# Exploring a nanobody interface with a response regulator

Our target was a response regulator from Methanoregula sp., possibly one domain of the full protein: MTEKTVLIVEDEGLIALHLTETLENRRFRIIGTVHSGEMALQTLEKSQKPDLIIMDIGLTGSLDGIETARKIRQQYTIPIIFLTAYSDKNRMEKAKELSAVEYLIKPVTEEDLLTAIRNALDMPKP

Our starting binder was this nanobody: DVQLQASGGGSVQAGGSLRLSCVASQNLSSNYIMGWYRQVPGSQRERVALIGGDVTRYAGSVEGRFTISRDNAKNSIYLQMNNLKPEDSAVYYCRAIDFRDYWGQGTQVTVSS

This is the structural model for those sequences.
Amino acid sequence: MTEKTVLIVEDEGLIALHLTETLENRRFRIIGTVHSGEMALQTLEKSQKPDLIIMDIGLTGSLDGIETARKIRQQYTIPIIFLTAYSDKNRMEKAKELSAVEYLIKPVTEEDLLTAIRNALDMPKP
Amino acid sequence: DVQLQASGGGSVQAGGSLRLSCVASQNLSSNYIMGWYRQVPGSQRERVALIGGDVTRYAGSVEGRFTISRDNAKNSIYLQMNNLKPEDSAVYYCRAIDFRDYWGQGTQVTVSS
């Protein structure tokens, strides 16, 4: 069975560790964990492309998650799952412009994560 | 390019203790996720413990017996394994995840009845 690969773009270590634990329990392979939109773009340019990107919508730094996703879509069609908070309505409205995206509301449960991944990858239910 | 060197394995009687060490060849950020995995012949590699920043997570089978710790000054992580059981016998691998996925070579742990 071919493992699906995931790039995590998250600047909070606790969330990145939770995602890593949850995804590996379900046989996904984490090929990288990066802390900024700039690093995510560099990773996609220089490394093997993942099957899926999980990205905090509210990344800090010069690029937030929406701007990072727009730049990704200039060159790639890799599915993106945004991590959002309930208070991120403005960012969620902006994200509706993007194709091939799914959303998860923090805190992320395993059930919601797996559902979002299945939808993003169009995979059969396990 | 990061290289990981794992050590500290060996043979011990059930109920005993071992401490594994893993040193990285480069300085690692505080958000760098590191961990220990183990593999028994004929089985898939399983996650034992993770550390990211100050947060730790453990497999249920080792919780309360194993402790992962990190020494940033030495670019190292450790796995203190107490109350070892024969089921803990495996090759133990350390791992670091940054913008790439790094694995160390294994170190054998053998626990006798």

The site combined a helical stretch of the target, from G13 to N25, with the strand G32 to V34, its flanking loops, and a second helix bearing M39, Q42 and T43. Residues were numbered sequentially along each chain, not by an antibody scheme.

Nothing here was measured: the structures were predicted, and each substitution was judged by how its modelled interface scored. Every mutant was made from, and compared with, the best design so far, which we called the template. The starting nanobody could not be placed on the target with confidence.

## I97Q

This CDR3 substitution ranked worse. Neither the isoleucine nor the polar glutamine version had a dependable pose, so contacts offered no explanation, and we kept the starting sequence.

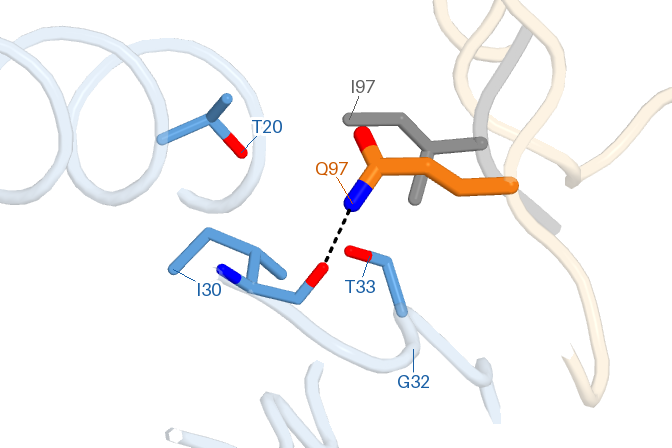
I97Q near target T20, I30, G32 and T33, with the old side chain gray, the new one orange and target residues blue. In every panel, a dashed line is a polar contact in that particular model; the discussion ignores those that don't recur across predictions.

## F99M

Predicted binding improved with F99M, and this mutant became the template. Where there had been no reliable pose, M99 in CDR3 now rested against target M39, Q42 and T43. A flexible methionine may have fitted that helix surface more easily than a rigid ring.

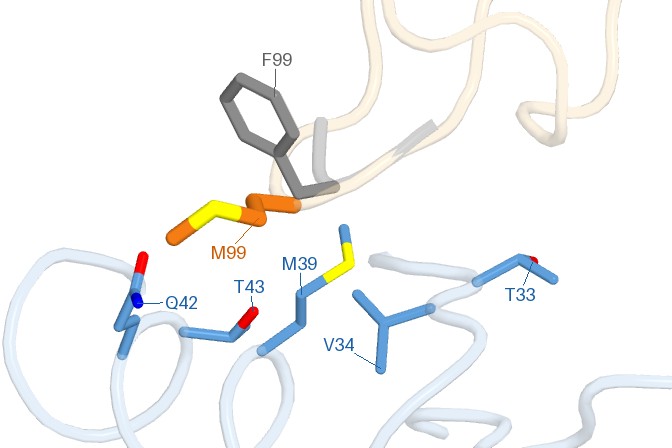
F99M with target T33, V34, M39, Q42 and T43.

## S29Y+D98N

The pair ranked better and was carried forward. In CDR1, S29 had grazed target H35, whereas Y29 made no lasting contact. Position 98 kept its backbone hydrogen bond to the backbone of target T33. Elsewhere, binder N31 gained a hydrogen bond to target H35, and binder D101 stopped packing on target I31. Any benefit seemed indirect and could not be assigned to either substitution.

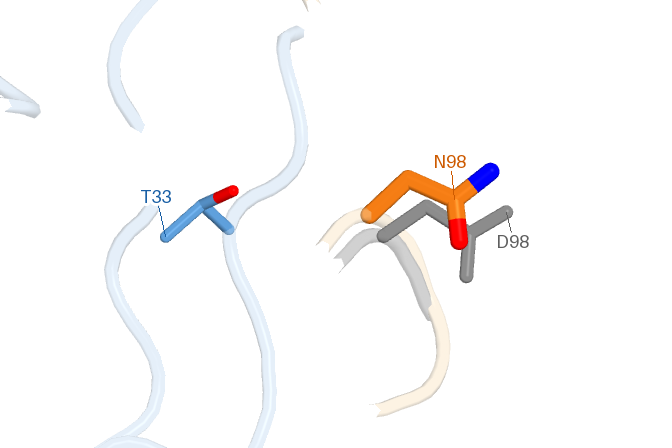
D98N beside target T33.

## R95E+R100L

These CDR3 substitutions ranked far worse, so the template stood. R95 had formed a salt bridge with target E24, while R100 only brushed target I31 and S47; the mutant had no credible pose. Placing a negative charge opposite E24 was the likelier cause, though it was not tested alone.

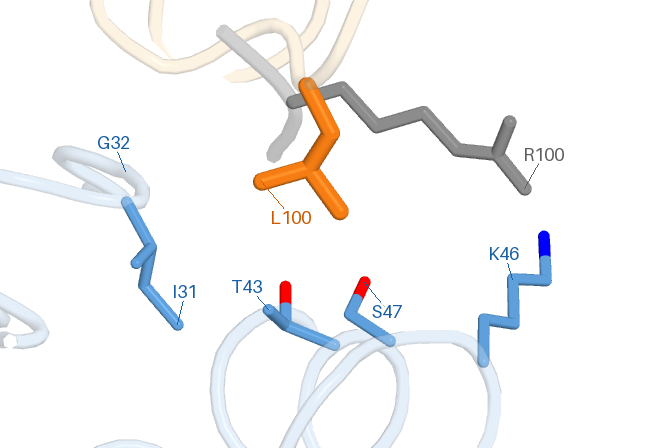
R100L with target I31, G32, T43, K46 and S47.

## V55A+R57L+D101E

Here predicted binding improved, and all three joined the template. In CDR2, A55 kept valine's contact with target L14 but not with L17. L57 gave up arginine's salt bridge to target E21, yet packed along L17, H18 and E21. In CDR3, D101 had scarcely reached target R29, whereas the longer E101 formed a salt bridge with it.

Binder L50 also gained contact with target T20, while binder N31 lost a hydrogen bond to target H35. Nonpolar packing and the new charge pair could both have helped.

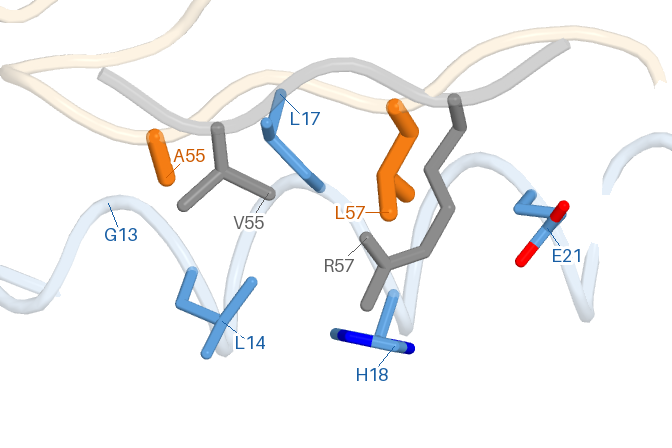
R57L and V55A with target G13, L14, L17, H18 and E21.

## I97N+N98I+E101Y

This CDR3 mutant ranked far worse and was discarded. I97 had packed on target G32 and T33, with a backbone hydrogen bond to T33; N97 only skimmed target T20, I30 and I31. I98 lost the backbone pairing with T33. Y101 traded the salt bridge for packing on target R29 and hydrogen bonds to E24 and the I30 backbone.

Binder Y37, L50 and R95 lost contacts too, suggesting that the loop's release from the strand had disturbed the wider interface.

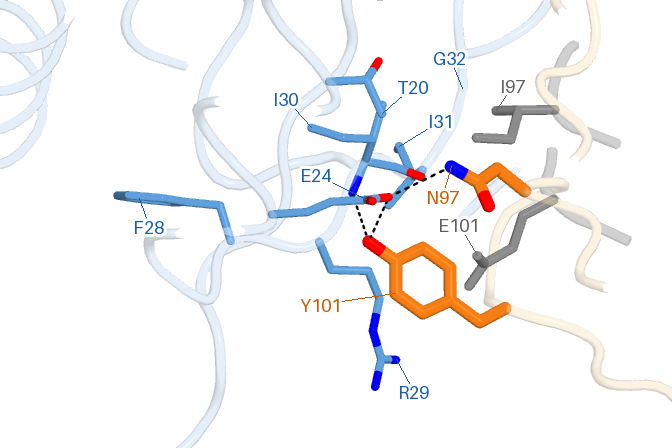
I97N and E101Y with target T20, E24 and F28 through G32.

## L50D+E101H

Predicted binding was sharply reduced, and we kept neither substitution. L50 in CDR2 had lain against target L17 and T20, and E101 had paired with target R29. The mutant could not be positioned reliably. Burying an aspartate against leucine would be costly, though losing the salt bridge may have contributed.

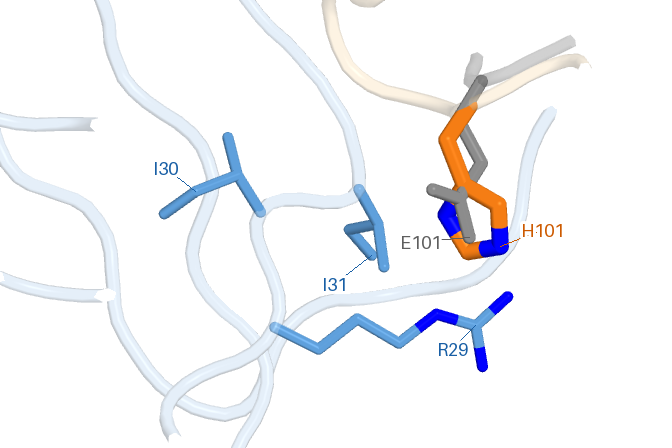
E101H, laid onto the template's pose, with target R29, I30 and I31.

## Y32K+R95V

This pair also ranked far worse, leaving the template in place. Y32 in CDR1 had packed on target H35, while R95 had held both target E24 and the I30 backbone. No dependable pose remained. Valine could supply neither of arginine's polar interactions, which again pointed toward position 95.

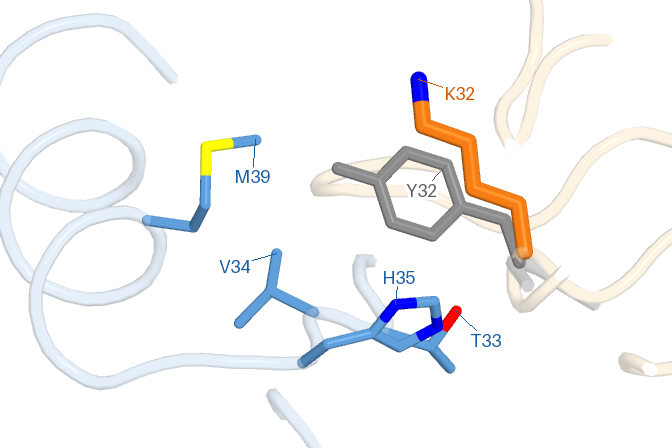
Y32K, laid onto the template's pose, with target T33, V34, H35 and M39.

## I97W

Tryptophan alone caused a large reduction in predicted binding and was rejected. Isoleucine's snug contact with target G32 and T33 gave way to an uncertain pose. Both side chains are hydrophobic, so the likely problem was bulk beside the strand.

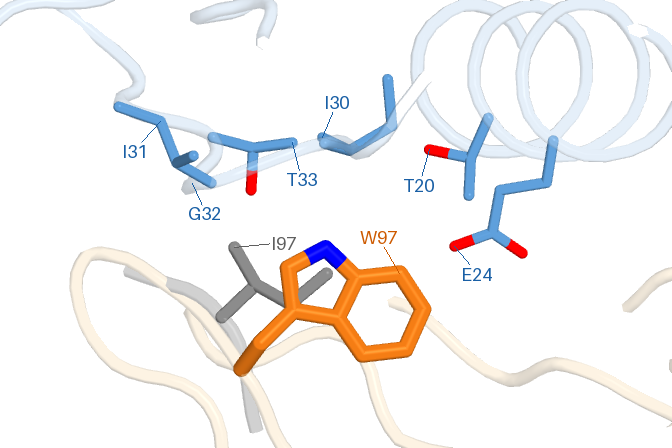
I97W with target T20, E24 and I30 through T33.

## Y32S

Predicted binding was essentially unchanged by Y32S, so tyrosine stayed. Serine lost the packing on target H35 and found no stable substitute. That aromatic contact appeared dispensable.

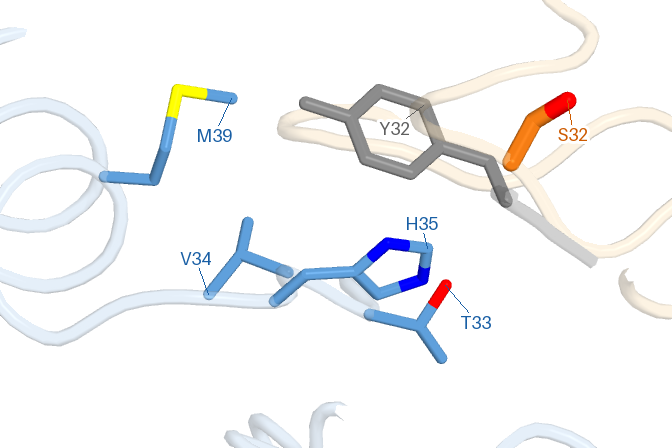
Y32S with target T33, V34, H35 and M39.

## Y32R+R100K

The mutant ranked worse and was set aside. R32 only grazed target H35, and K100, like the arginine before it, hardly met target I31. Binder Q44 gained a hydrogen bond to target R27, but binder M99 lost contact with target M39. Since serine had been tolerated at 32, losing the ring alone did not explain the decline.

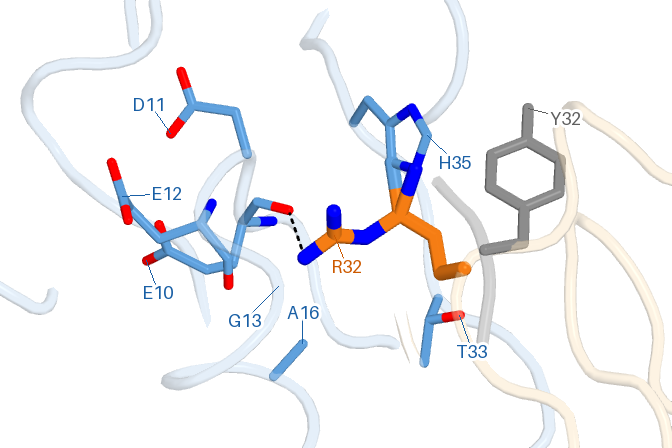
Y32R with target E10 through G13, A16, T33 and H35.

## N31Y+A55K+E101V

These three left the ranking about level and were not adopted. Y31 in CDR1 lost asparagine's packing and backbone hydrogen bond with target H35, while K55 still touched target L14. V101 exchanged the salt bridge to target R29 for packing on I31.

Binder Y32 gained contacts with target E10 and V34, while binder R95 and I97 lost their hydrogen bonds to target I30 and T33, respectively. Gains may have offset losses, but the R29 bridge was evidently not essential here.

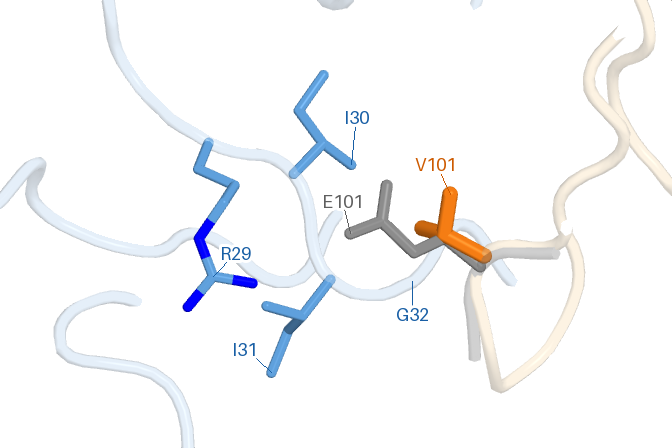
E101V with target R29 through G32.

## N98Q

Glutamine made no real difference to predicted binding, and the template kept N98. The backbone pairing with target T33 persisted, and the longer side chain reached target M39 without apparent benefit.

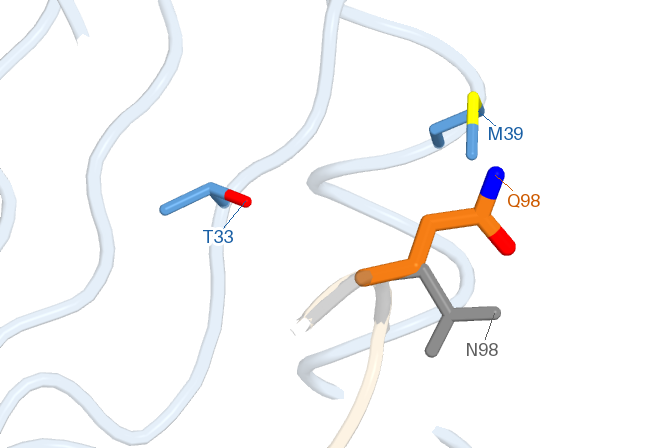
N98Q with target T33 and M39.

## A55M+I97L+E101D

Predicted binding was reduced, so we dropped this combination. M55 still contacted target L14. L97 preserved isoleucine's strand contacts and added target I30, but the shorter D101 lost the bridge to target R29. That loss had been tolerated with valine, so it was an incomplete explanation; leucine's different branching might also have mattered.

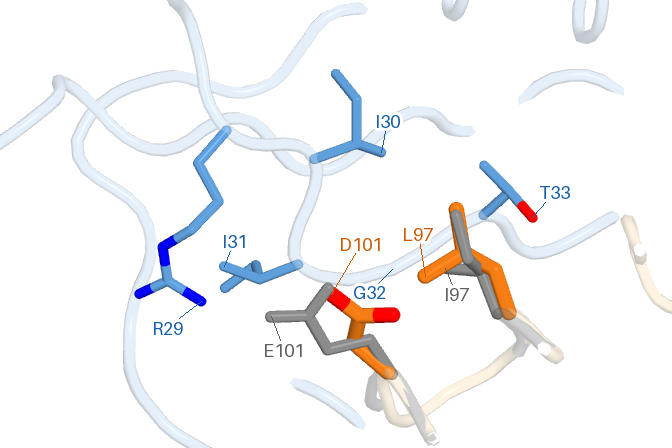
I97L and E101D with target R29 through T33.

## I33H+N98T

This pair ranked far worse and went no further. In CDR1, H33 touched target A16, L17 and T33 just as isoleucine had, and T98 retained the backbone pairing. Binder N31 gained a hydrogen bond to target H35, while binder M99 left target M39. Histidine may have fitted the largely nonpolar patch poorly, but these modest contact changes did not account for so large a drop.

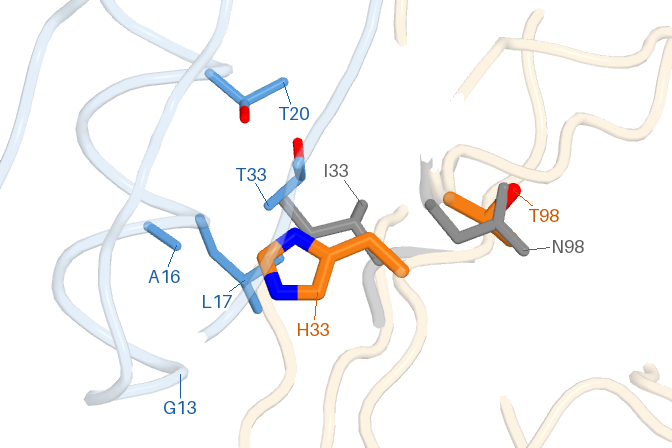
I33H and N98T with target G13, A16, L17, T20 and T33.

## G52A+N98D

Predicted binding improved, giving us a new template. G52 in CDR2 had barely met target G13 and L17, whereas alanine packed against both. Position 98 returned to its original aspartate, still paired with the backbone of target T33. The added methyl group plausibly filled a small gap, although the two substitutions were not separated.

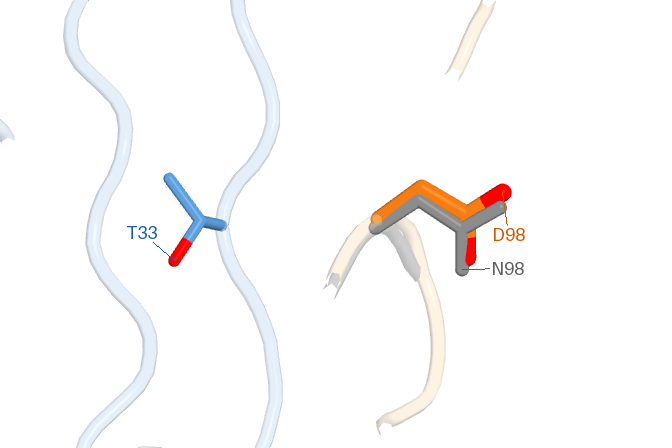
N98D beside target T33.

## R100E

Reversing this charge left predicted binding about the same, and R100 stayed. Arginine had brushed target I31, K46 and S47; glutamate brushed I31 and S47. This tolerance strengthened the inference that R95E had driven the earlier decline with R95E+R100L.

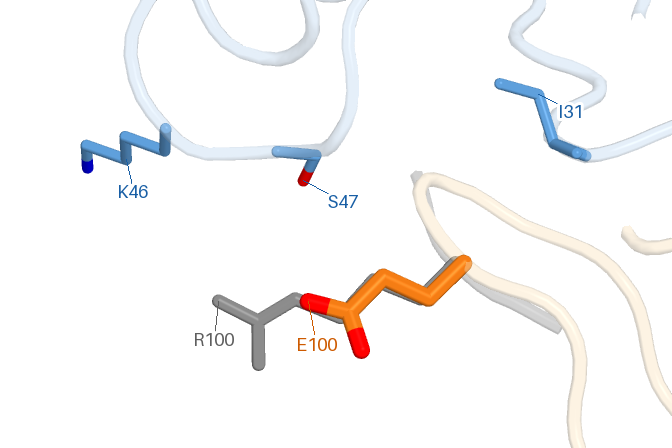
R100E with target I31, K46 and S47.

## Y32H+I97V

The pair ranked level with the template and was not retained. H32 lost tyrosine's packing on target V34 and H35. V97 kept the contacts with target G32 and T33 and added a backbone hydrogen bond to T33, while binder Y29 reached target M39. Valine, branched like isoleucine, seemed an acceptable fit.

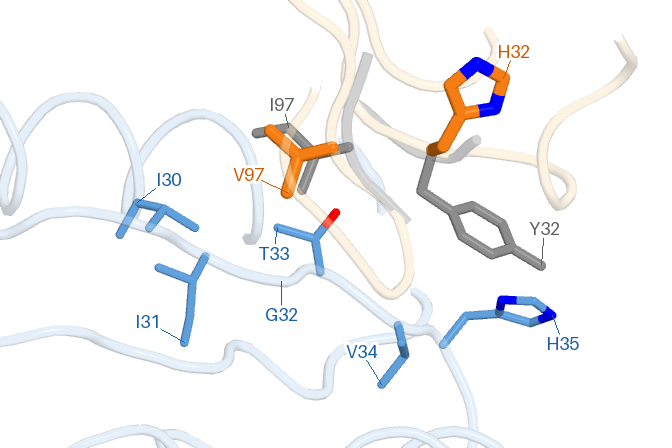
I97V and Y32H with target I30 through H35.

## I33N+L57K+D98Y

Predicted binding scarcely moved, so the template stood. N33 replaced isoleucine's packing with a hydrogen bond to target T33. K57 lost contact with target H18 but formed a salt bridge with E21. Y98 kept the backbone pairing and spread across target V34, H35 and M39.

Binder N31 added a backbone hydrogen bond to target H35, and binder I97 reached target I30 and I31. Together, these gains may have balanced the lost packing.

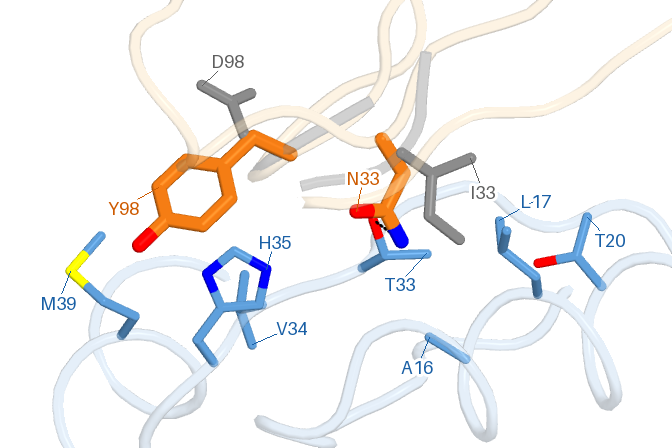
D98Y and I33N with target A16, L17, T20, T33, V34, H35 and M39.

## What the predictions favored

The best design carried S29Y+G52A+V55A+R57L+F99M+D101E: DVQLQASGGGSVQAGGSLRLSCVASQNLYSNYIMGWYRQVPGSQRERVALIAGDATLYAGSVEGRFTISRDNAKNSIYLQMNNLKPEDSAVYYCRAIDMREYWGQGTQVTVSS

It ranked far better than the start, with a moderately confident predicted interface.

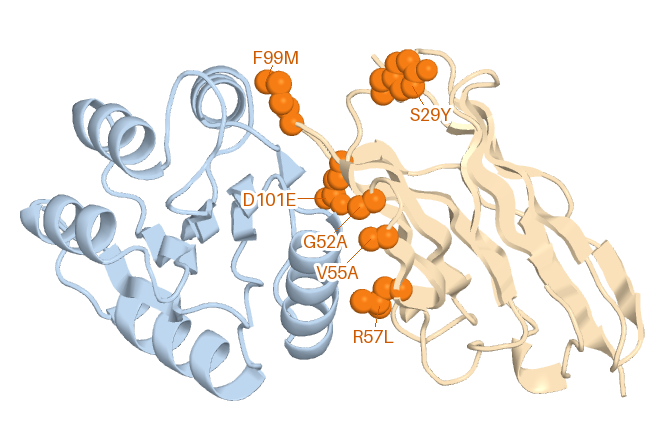
The final complex, with the target pale blue, the binder pale orange and side chains differing from the start as orange spheres.

Along the target helix from G13 to E21, the predictions favored small or aliphatic side chains at binder I33, L50, A52, A55 and L57, though polar alternatives at 33, 55 and 57 were tolerated in combinations. Target E24 was met by binder R95 and by framework residues Y37 and R47, the last two never varied.

Against the target strand, they favored isoleucine, or possibly valine, at binder 97 and backbone pairing at 98, where several side chains served. Binder M99 suited the helix at target Q42 and T43. Binder E101 complemented target R29 without being indispensable, and positions 32 and 100 had some latitude.

The predictions argued against bulky or polar residues at binder 97 and, from combined substitutions only, against replacing R95, putting an acid at 50, or pairing H33 with T98.